Binding a STAS/SEC14 domain protein from Reyranella

The target is a STAS/SEC14 domain-containing protein from the bacterium Reyranella sp. Its site is a largely nonpolar surface of helices and strands, bordered by loops that carry several charged side chains.

The target sequence is: MPLHWTVDSKERLVITIADGDITRDEAESYIAAVNGAGTHTYRKLFDGSRGDTRMTSEDMLALGVQIRKWQAAGGSNPGPIAVVVPPDKAELLSRVLGILATADRPMRVFSESEPARRWIDSLPK

The starting design, a 73-residue minibinder of four helices, is: MSEEEREIEELARLLFQAFFILILAFSDLSPDSFRKVMKRFFSSEEVKEFRKKMKRFGFSDDFFDEFIEEFAQ

Predicted starting complex, target first:
């Protein structure tokens, strides 16, 4: 499955791995599930280093409509997030995503999963 | 395809991938927080410079306005 995620309620940690071609249906299912899991304040590791998508712009807009439906009861105080990006794209993605690091939650961008996991493990549960 | 067109297409794929990662990674935010994140993405110097480059070489950038309407408003 190209989009795999796990919840560890003891460690208050969500790990998501995107590996391969992620379809619109897979993205919608993931977003619905993660918003229903009650993990808003958990630490999160999103590893998208090997993930990609063939979604068109039209698919992406349709996904946005669905996201609004699932986010209607969103919580406050989102937990910190580590984002792992493809290494060959890390410079641009780090600049773009790093602009967002001061918006609402602690955030760091990594090009490798091991340092990302170490950073997340160092943060309060 | 010219070298310039190839460079524009490569940057478009990169920005689309960045946007896709944002959608998945940040979909757990409240609607207001998600909108703020998306506003910052579409207002970034990287997106602004890419839109300028597209216009300079005669490419349409109208899909950015559609994305801003859906994700950032």
């Amino acid at each position: 499955m190209p989009l795999h995620w796990t919840v560890d309620s003891k460690e208050r940690l969500v790990i998501t791995i995107a590996d391969g071609d992620i379809t619109r249906d897979e993205a919608e299912s993931y977003i619905a599930a993660v918003n229903g899991a009650g993990t808003h304040t958990y630490r999160k590791l999103f590893d998208g280093s090997r993930g990609d998508t063939r979604m068109t712009s039209e698919d992406m807009l349709a996904l946005g409509v669905q996201i609004r439906k699932w986010q209607a009861a969103g919580g406050s105080n989102p937990g910190p997030i580590a984002v792992v990006v493809p290494p060959d794209k890390a410079e641009l993605l780090s600049r773009v995503l790093g602009i967002l690091a001061t918006a609402d939650r602690p955030m760091r961008v990594f090009s490798e999963s091991e340092p990302a996991r170490r950073w997340i493990d160092s943060l309060p549960k | 395809m010219s070298e310039e067109e190839r460079e524009i297409e490569e940057l478009a794929r990169l920005l689309f991938q960045a946007f896709f990662i944002l959608i998945l990674a940040f979909s757990d935010l409240s609607p207001d927080s998600f909108r703020k994140v998306m506003k910052r993405f579409f207002s970034s110097e990287e997106v602004k410079e890419f839109r300028k480059k597209m216009k300079r070489f005669g490419f349409s950038d109208d899909f950015f306005d559609e994305f801003i309407e859906e994700f950032a408003q």

All structures and outcomes here are computed, not measured, and come from assessing the interface of each predicted complex. Each candidate makes one or two swaps in the best binder so far, the incumbent, and is compared with it.

Carrying L29K, the binder is predicted to attach far less firmly. L29, in the loop after its first helix, rests against the target's P78 and R105. Lysine keeps the backbone hydrogen bond to the target's Q71 and finds a salt bridge with D104, but gives up that packing and brings a positive charge close to R105. Repulsion and lost packing probably outweigh the new ion pair.

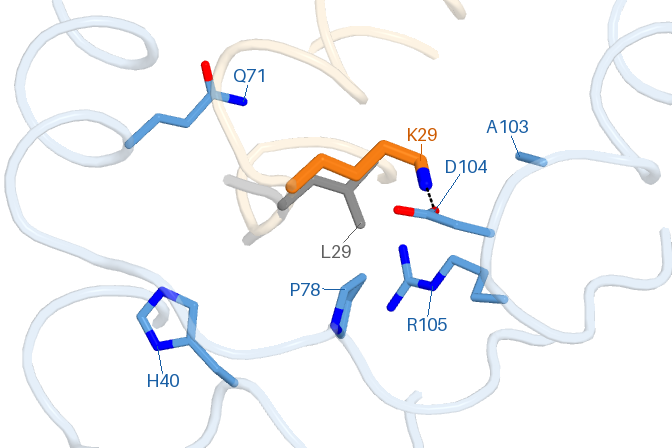
L29K near the target's Q71, P78, D104 and R105, with the old side chain gray, the new one orange and target residues blue. Throughout, dashed lines are the polar contacts of just the one model drawn; the text goes by what most predictions agree on, which may be fewer bonds.

The candidate with F16I and F26Y is expected to bind less strongly than the incumbent. In the first helix, isoleucine only grazes the target's M60, where F16 lay against both M55 and M60. Tyrosine stays on the target's M107 but trades I81 and L100 for R105 and a backbone hydrogen bond to Q71. A hydroxyl may suit that nonpolar pocket poorly, though either swap could be responsible.

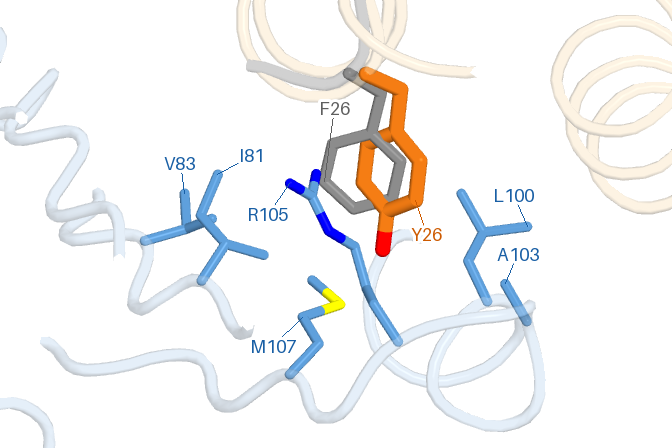
F26Y among the target's I81, V83, L100, R105 and M107.

Swap in S33A and the modelled binder holds about as well as the incumbent. This second-helix serine only brushes the target's D104, and alanine has no steady partner, so the hydroxyl appears to contribute little.

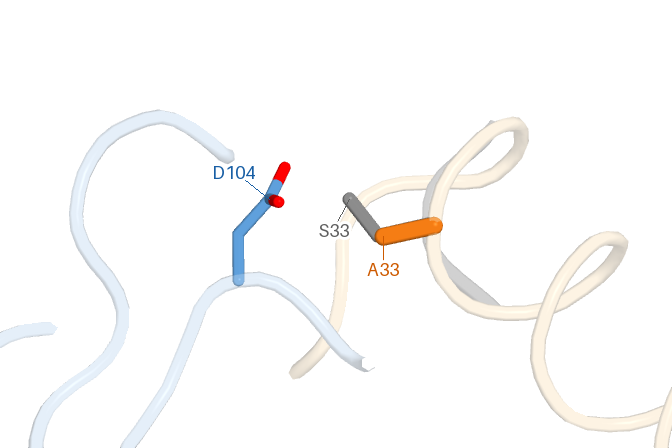
S33A beside the target's D104.

Next to the incumbent, the L29Y candidate is predicted to bind worse. Tyrosine keeps leucine's contacts with the target's Q71, P78 and R105, while the binder's F16 loses the target's M55. The local contacts do not explain the decline, but leucine outperforms both a charged and an aromatic replacement.

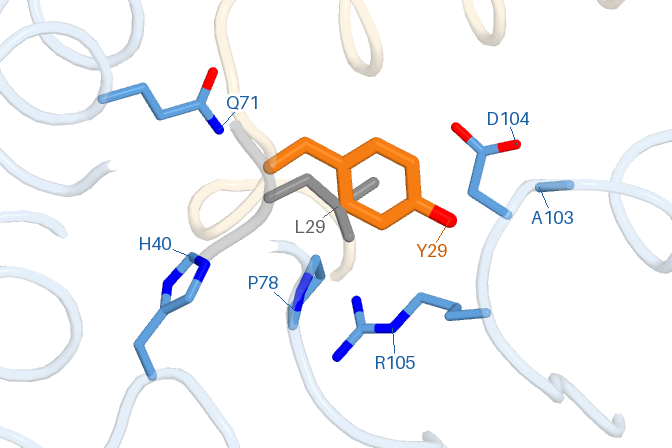
L29Y near the target's Q71, P78 and R105.

When Q17N and F41Y are introduced, predicted binding is greatly weakened. No reliable bound arrangement emerges, so the new contacts are unknown. In the incumbent, Q17 reaches from the first helix to hydrogen-bond with the target's G51 backbone and K89, while F41 in the second helix covers the target's V96. Asparagine may be too short, or tyrosine too polar.

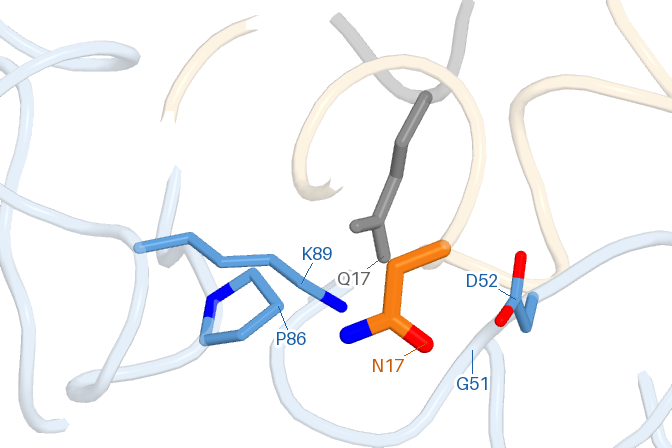
Q17N, laid onto the earlier design's pose, with the target's G51, D52, P86 and K89.

With F16L and E70L, the binder is expected to attach about as firmly as before. L16 makes no lasting contact. In the fourth helix, L70 lies against the target's G64 and V65 but lacks glutamate's salt bridge to R68 and its hydrogen bonds. Neither the ring at 16 nor that bridge seems essential, although new contacts with the target's S57 and I67 may compensate.

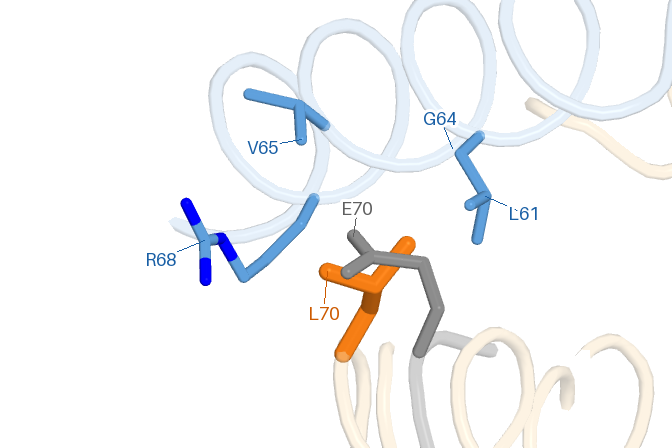
E70L beside the target's L61, G64, V65 and R68.

The R40K candidate is computed to bind about as strongly as the incumbent. Arginine in the second helix leans on the target's L100, whereas lysine only skims I99, L100 and T102. The charge is conserved, and the lost packing seems minor.

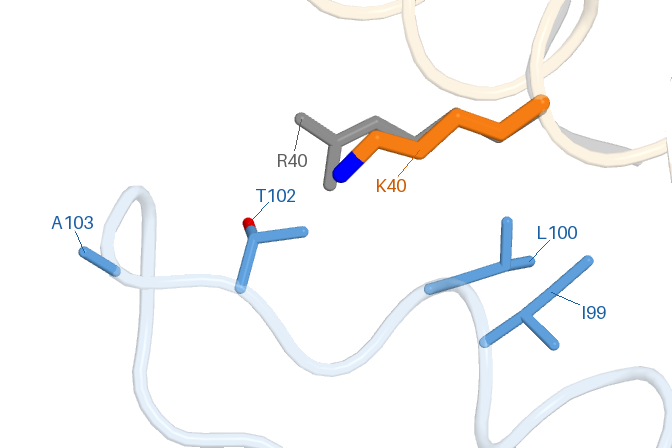
R40K near the target's I99, L100 and T102.

Swap in F19P and the result is a much weaker binder in the prediction. Proline actually sits closer against the target's M60 than phenylalanine does. However, it cannot donate a backbone hydrogen bond and probably distorts the first helix. Consistent with this, the binder's F16, Q17 and I21 lose contacts with the target's M55, G51 and F46, respectively.

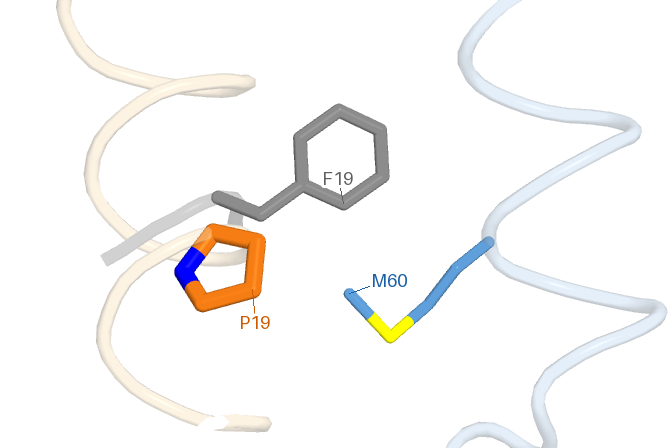
F19P beside the target's M60.

Against the incumbent, the candidate with L22Y and F67H is predicted to bind far worse. In the first helix, Y22 keeps the target's L100 but loses L97. In the fourth, H67 keeps the target's L61 but loses S57 and M60. Both swaps put polar groups against mostly oily surfaces, a plausible cost that cannot be divided between them.

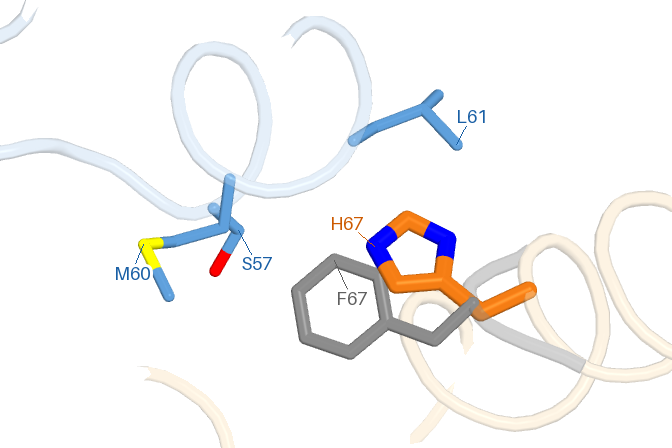
F67H against the target's S57, M60 and L61.

Introducing S30G and V37I leaves modelled binding essentially unchanged. The binder's loop exchanges contact with the target's G74 for a faint touch on G75, and isoleucine in the second helix meets the target's L100 just as valine does. Both positions seem to tolerate modest changes in size.

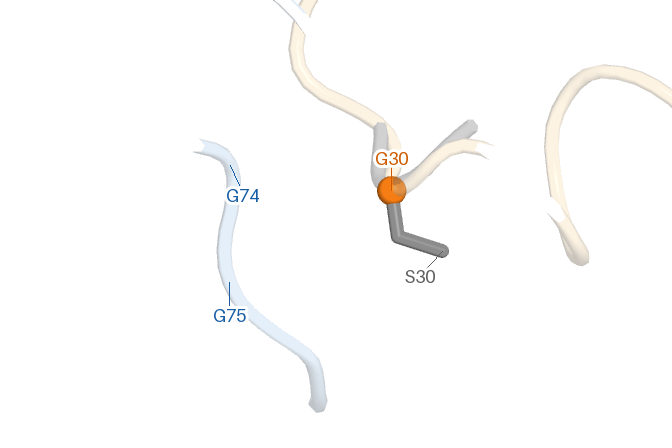
S30G near the target's G74 and G75.

Carrying F16Q and A25M, the binder is expected to attach less firmly. Q16 stays on the target's M60 and hydrogen-bonds to the M55 backbone. At the end of the first helix, methionine leaves alanine's partner, the target's F46, and reaches I81, V83 and M107. Meanwhile the binder's L29, F34 and E70 each lose packing. The longer side chain may crowd the fit, though the pair leaves the cause open.

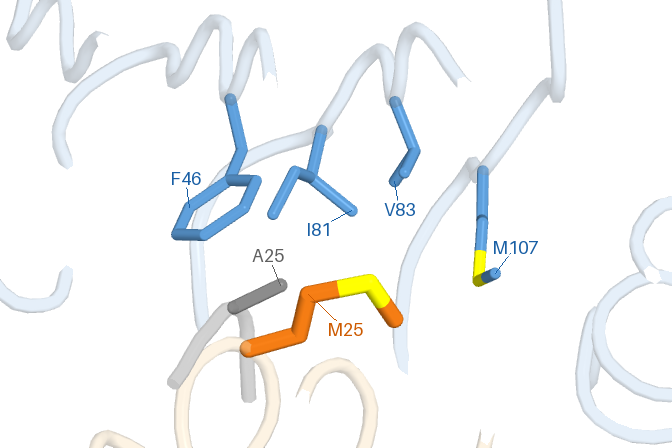
A25M among the target's F46, I81, V83 and M107.

The candidate with F20K and F67E is predicted to bind far less strongly, and it sits differently on the target. F20, in the first helix, nestles among the target's I22, T53, M55 and M60. Lysine hydrogen-bonds to the T53 backbone but abandons I22 and M55. E67 scarcely reaches the target's L61 and loses S57 and M60. Charges are probably poor substitutes for the rings that flank M60.

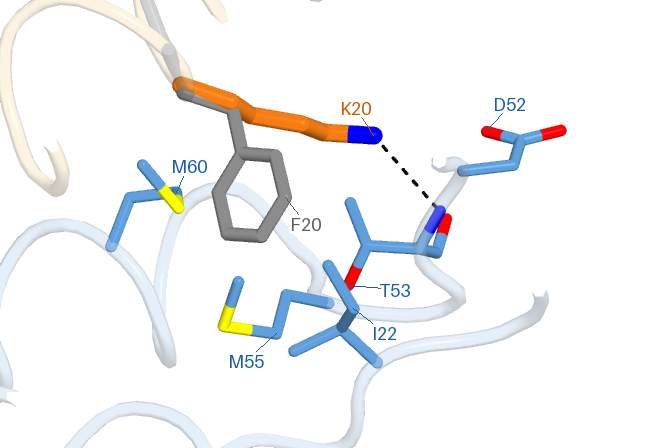
F20K among the target's I22, T53, M55 and M60.

Swap in F34W and computed binding stays about level. Either ring, projecting from the second helix, lies on the target's I67 and Q71. Neighboring contacts come and go, suggesting room for tryptophan but no reward for it.

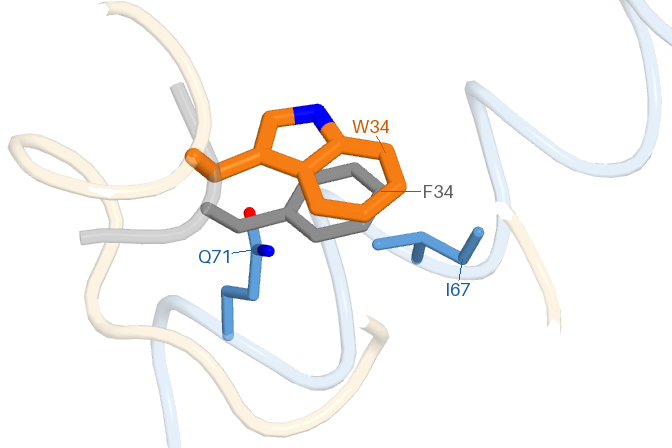
F34W against the target's I67 and Q71.

Next to the incumbent, the L24P candidate is predicted to bind worse. L24 fills a hollow lined by the target's A27, Y30, I31 and F46, and proline reaches only Y30 and F46. It likely both underfills the hollow and strains the first helix, where F16, Q17 and F20 also lose contacts.

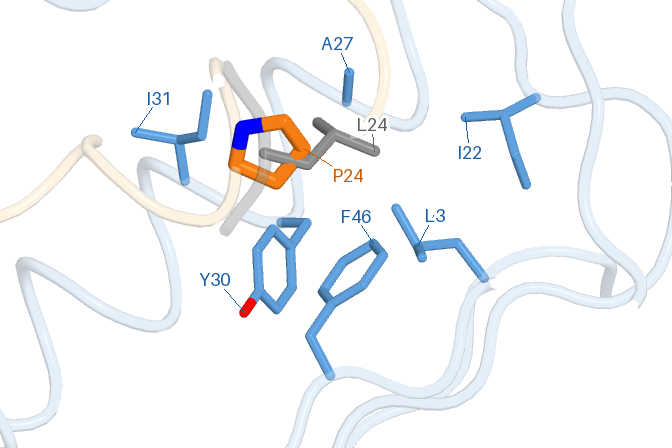
L24P among the target's A27, Y30, I31 and F46.

When E46L is introduced, predicted binding hardly changes. In the third helix, glutamate lies on the target's L92 and V96 and forms a salt bridge with R95, while leucine makes only glancing contact with them. Such a bridge may be worth little because water competes for both charges.

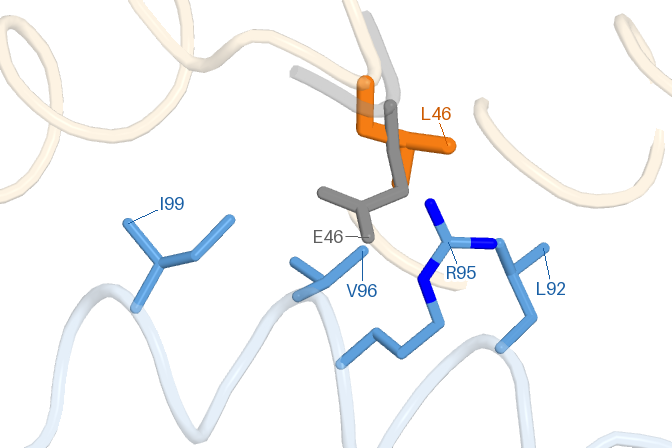
E46L near the target's L92, R95 and V96.

With F19L and L22K, the binder is expected to attach far less firmly. The model settles on no dependable pose. Since F19 only grazes the target's M60, whereas L22 lies against its L97 and L100, the cost of burying lysine is the likelier cause, though neither swap is tested alone.

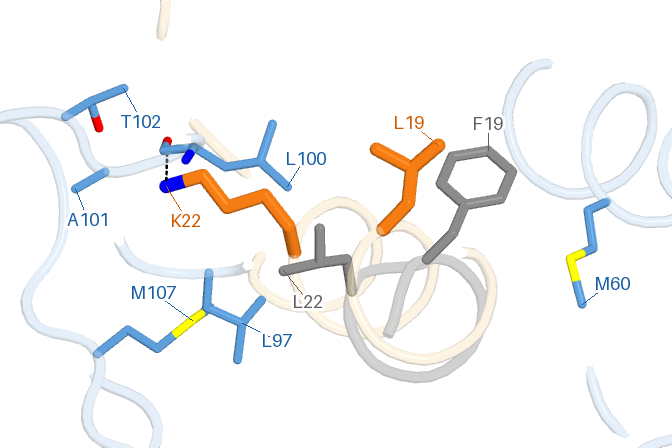
L22K and F19L with the target's M60, L97 and L100.

The F71Y candidate is predicted to bind more strongly than the incumbent. The fourth-helix ring stays on the target's M60 and G64, loses L61, and now hydrogen-bonds to the backbone at both M60 and G64. The hydroxyl probably helps because it finds polar partners while the ring remains seated. This candidate becomes the incumbent.

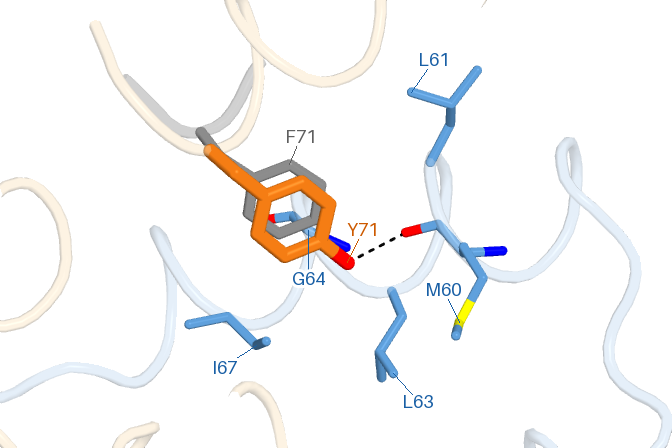
F71Y beside the target's M60, L61 and G64.

Swap in E66R and the modelled binder performs much like the new incumbent. Arginine keeps this fourth-helix position against the target's L61 and adds a salt bridge to E58, while the binder's A18 and L29 lose contacts elsewhere. The ion pair brings no evident net gain, and the swap is not kept.

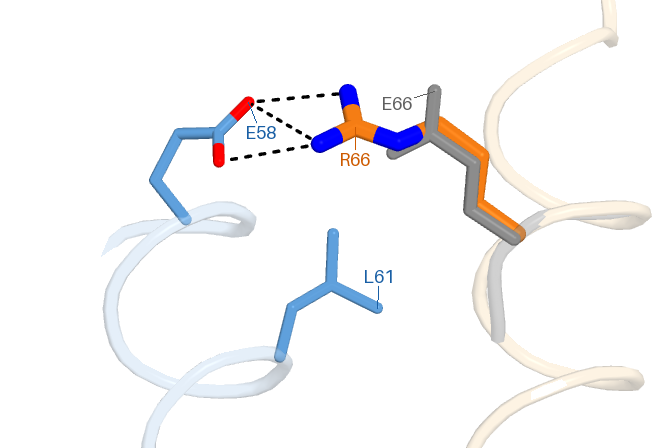
E66R near the target's E58 and L61.

Next to the incumbent, the candidate with L14W and S27H is predicted to bind better. Where leucine in the first helix now only brushes the target's D88, K89 and L92, tryptophan lies against them and hydrogen-bonds to D88. In the loop after that helix, H27 keeps the target's I31 and a backbone hydrogen bond to Q71 but loses I67 and N35. The broad indole, with its hydrogen-bond donor, looks the likelier source of the gain, but the swaps are not separated. Both are kept.

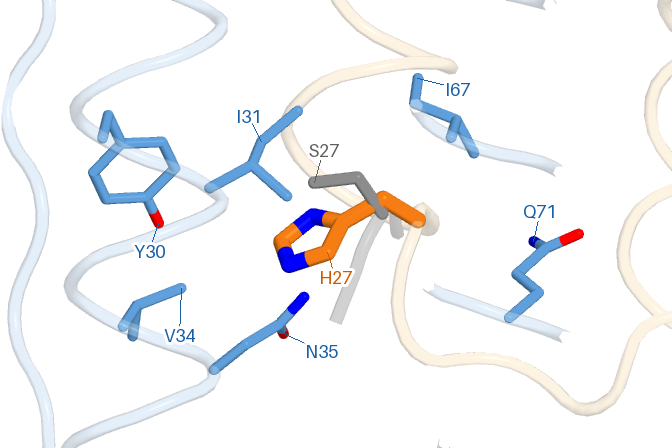
S27H near the target's I31, N35, I67 and Q71.

The best design overall carries L14W, S27H and F71Y. Its interface is confidently modelled, and it is predicted to bind far better than the starting design.

Its sequence is: MSEEEREIEELARWLFQAFFILILAFHDLSPDSFRKVMKRFFSSEEVKEFRKKMKRFGFSDDFFDEFIEEYAQ

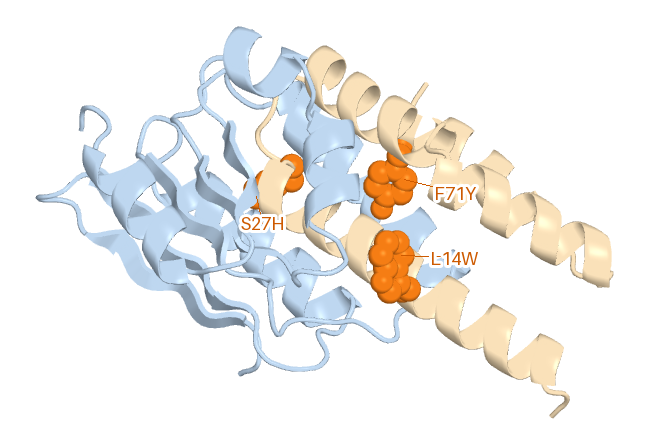
The final complex, with the target pale blue, the binder pale orange and the side chains that differ from the start as orange spheres.

For this target, the predictions favor an unbroken first helix with a nonpolar face: F20 against the target's M55 and M60, L22 against its L93 and V96, L24 against its I31 and F46, and a small A25 and an aromatic F26 on its strands. They also favor retaining the binder's Q17 for hydrogen bonding, L29 beside the target's R105, and nonpolar rings at binder positions 34, 41 and 67. Much of this evidence comes from paired swaps, so individual preferences remain tentative.

The best predicted additions are rings that both pack and hydrogen-bond: Y71 at the target's M60 and G64 backbone, and probably W14, introduced with H27, at its D88. Binder positions 30, 33, 37 and 40 accept modest changes, and salt bridges from 46, 66 and 70 appear optional. The predictions argue against proline in the first helix, charged side chains on the nonpolar patches, and lysine or tyrosine in place of the binder's L29.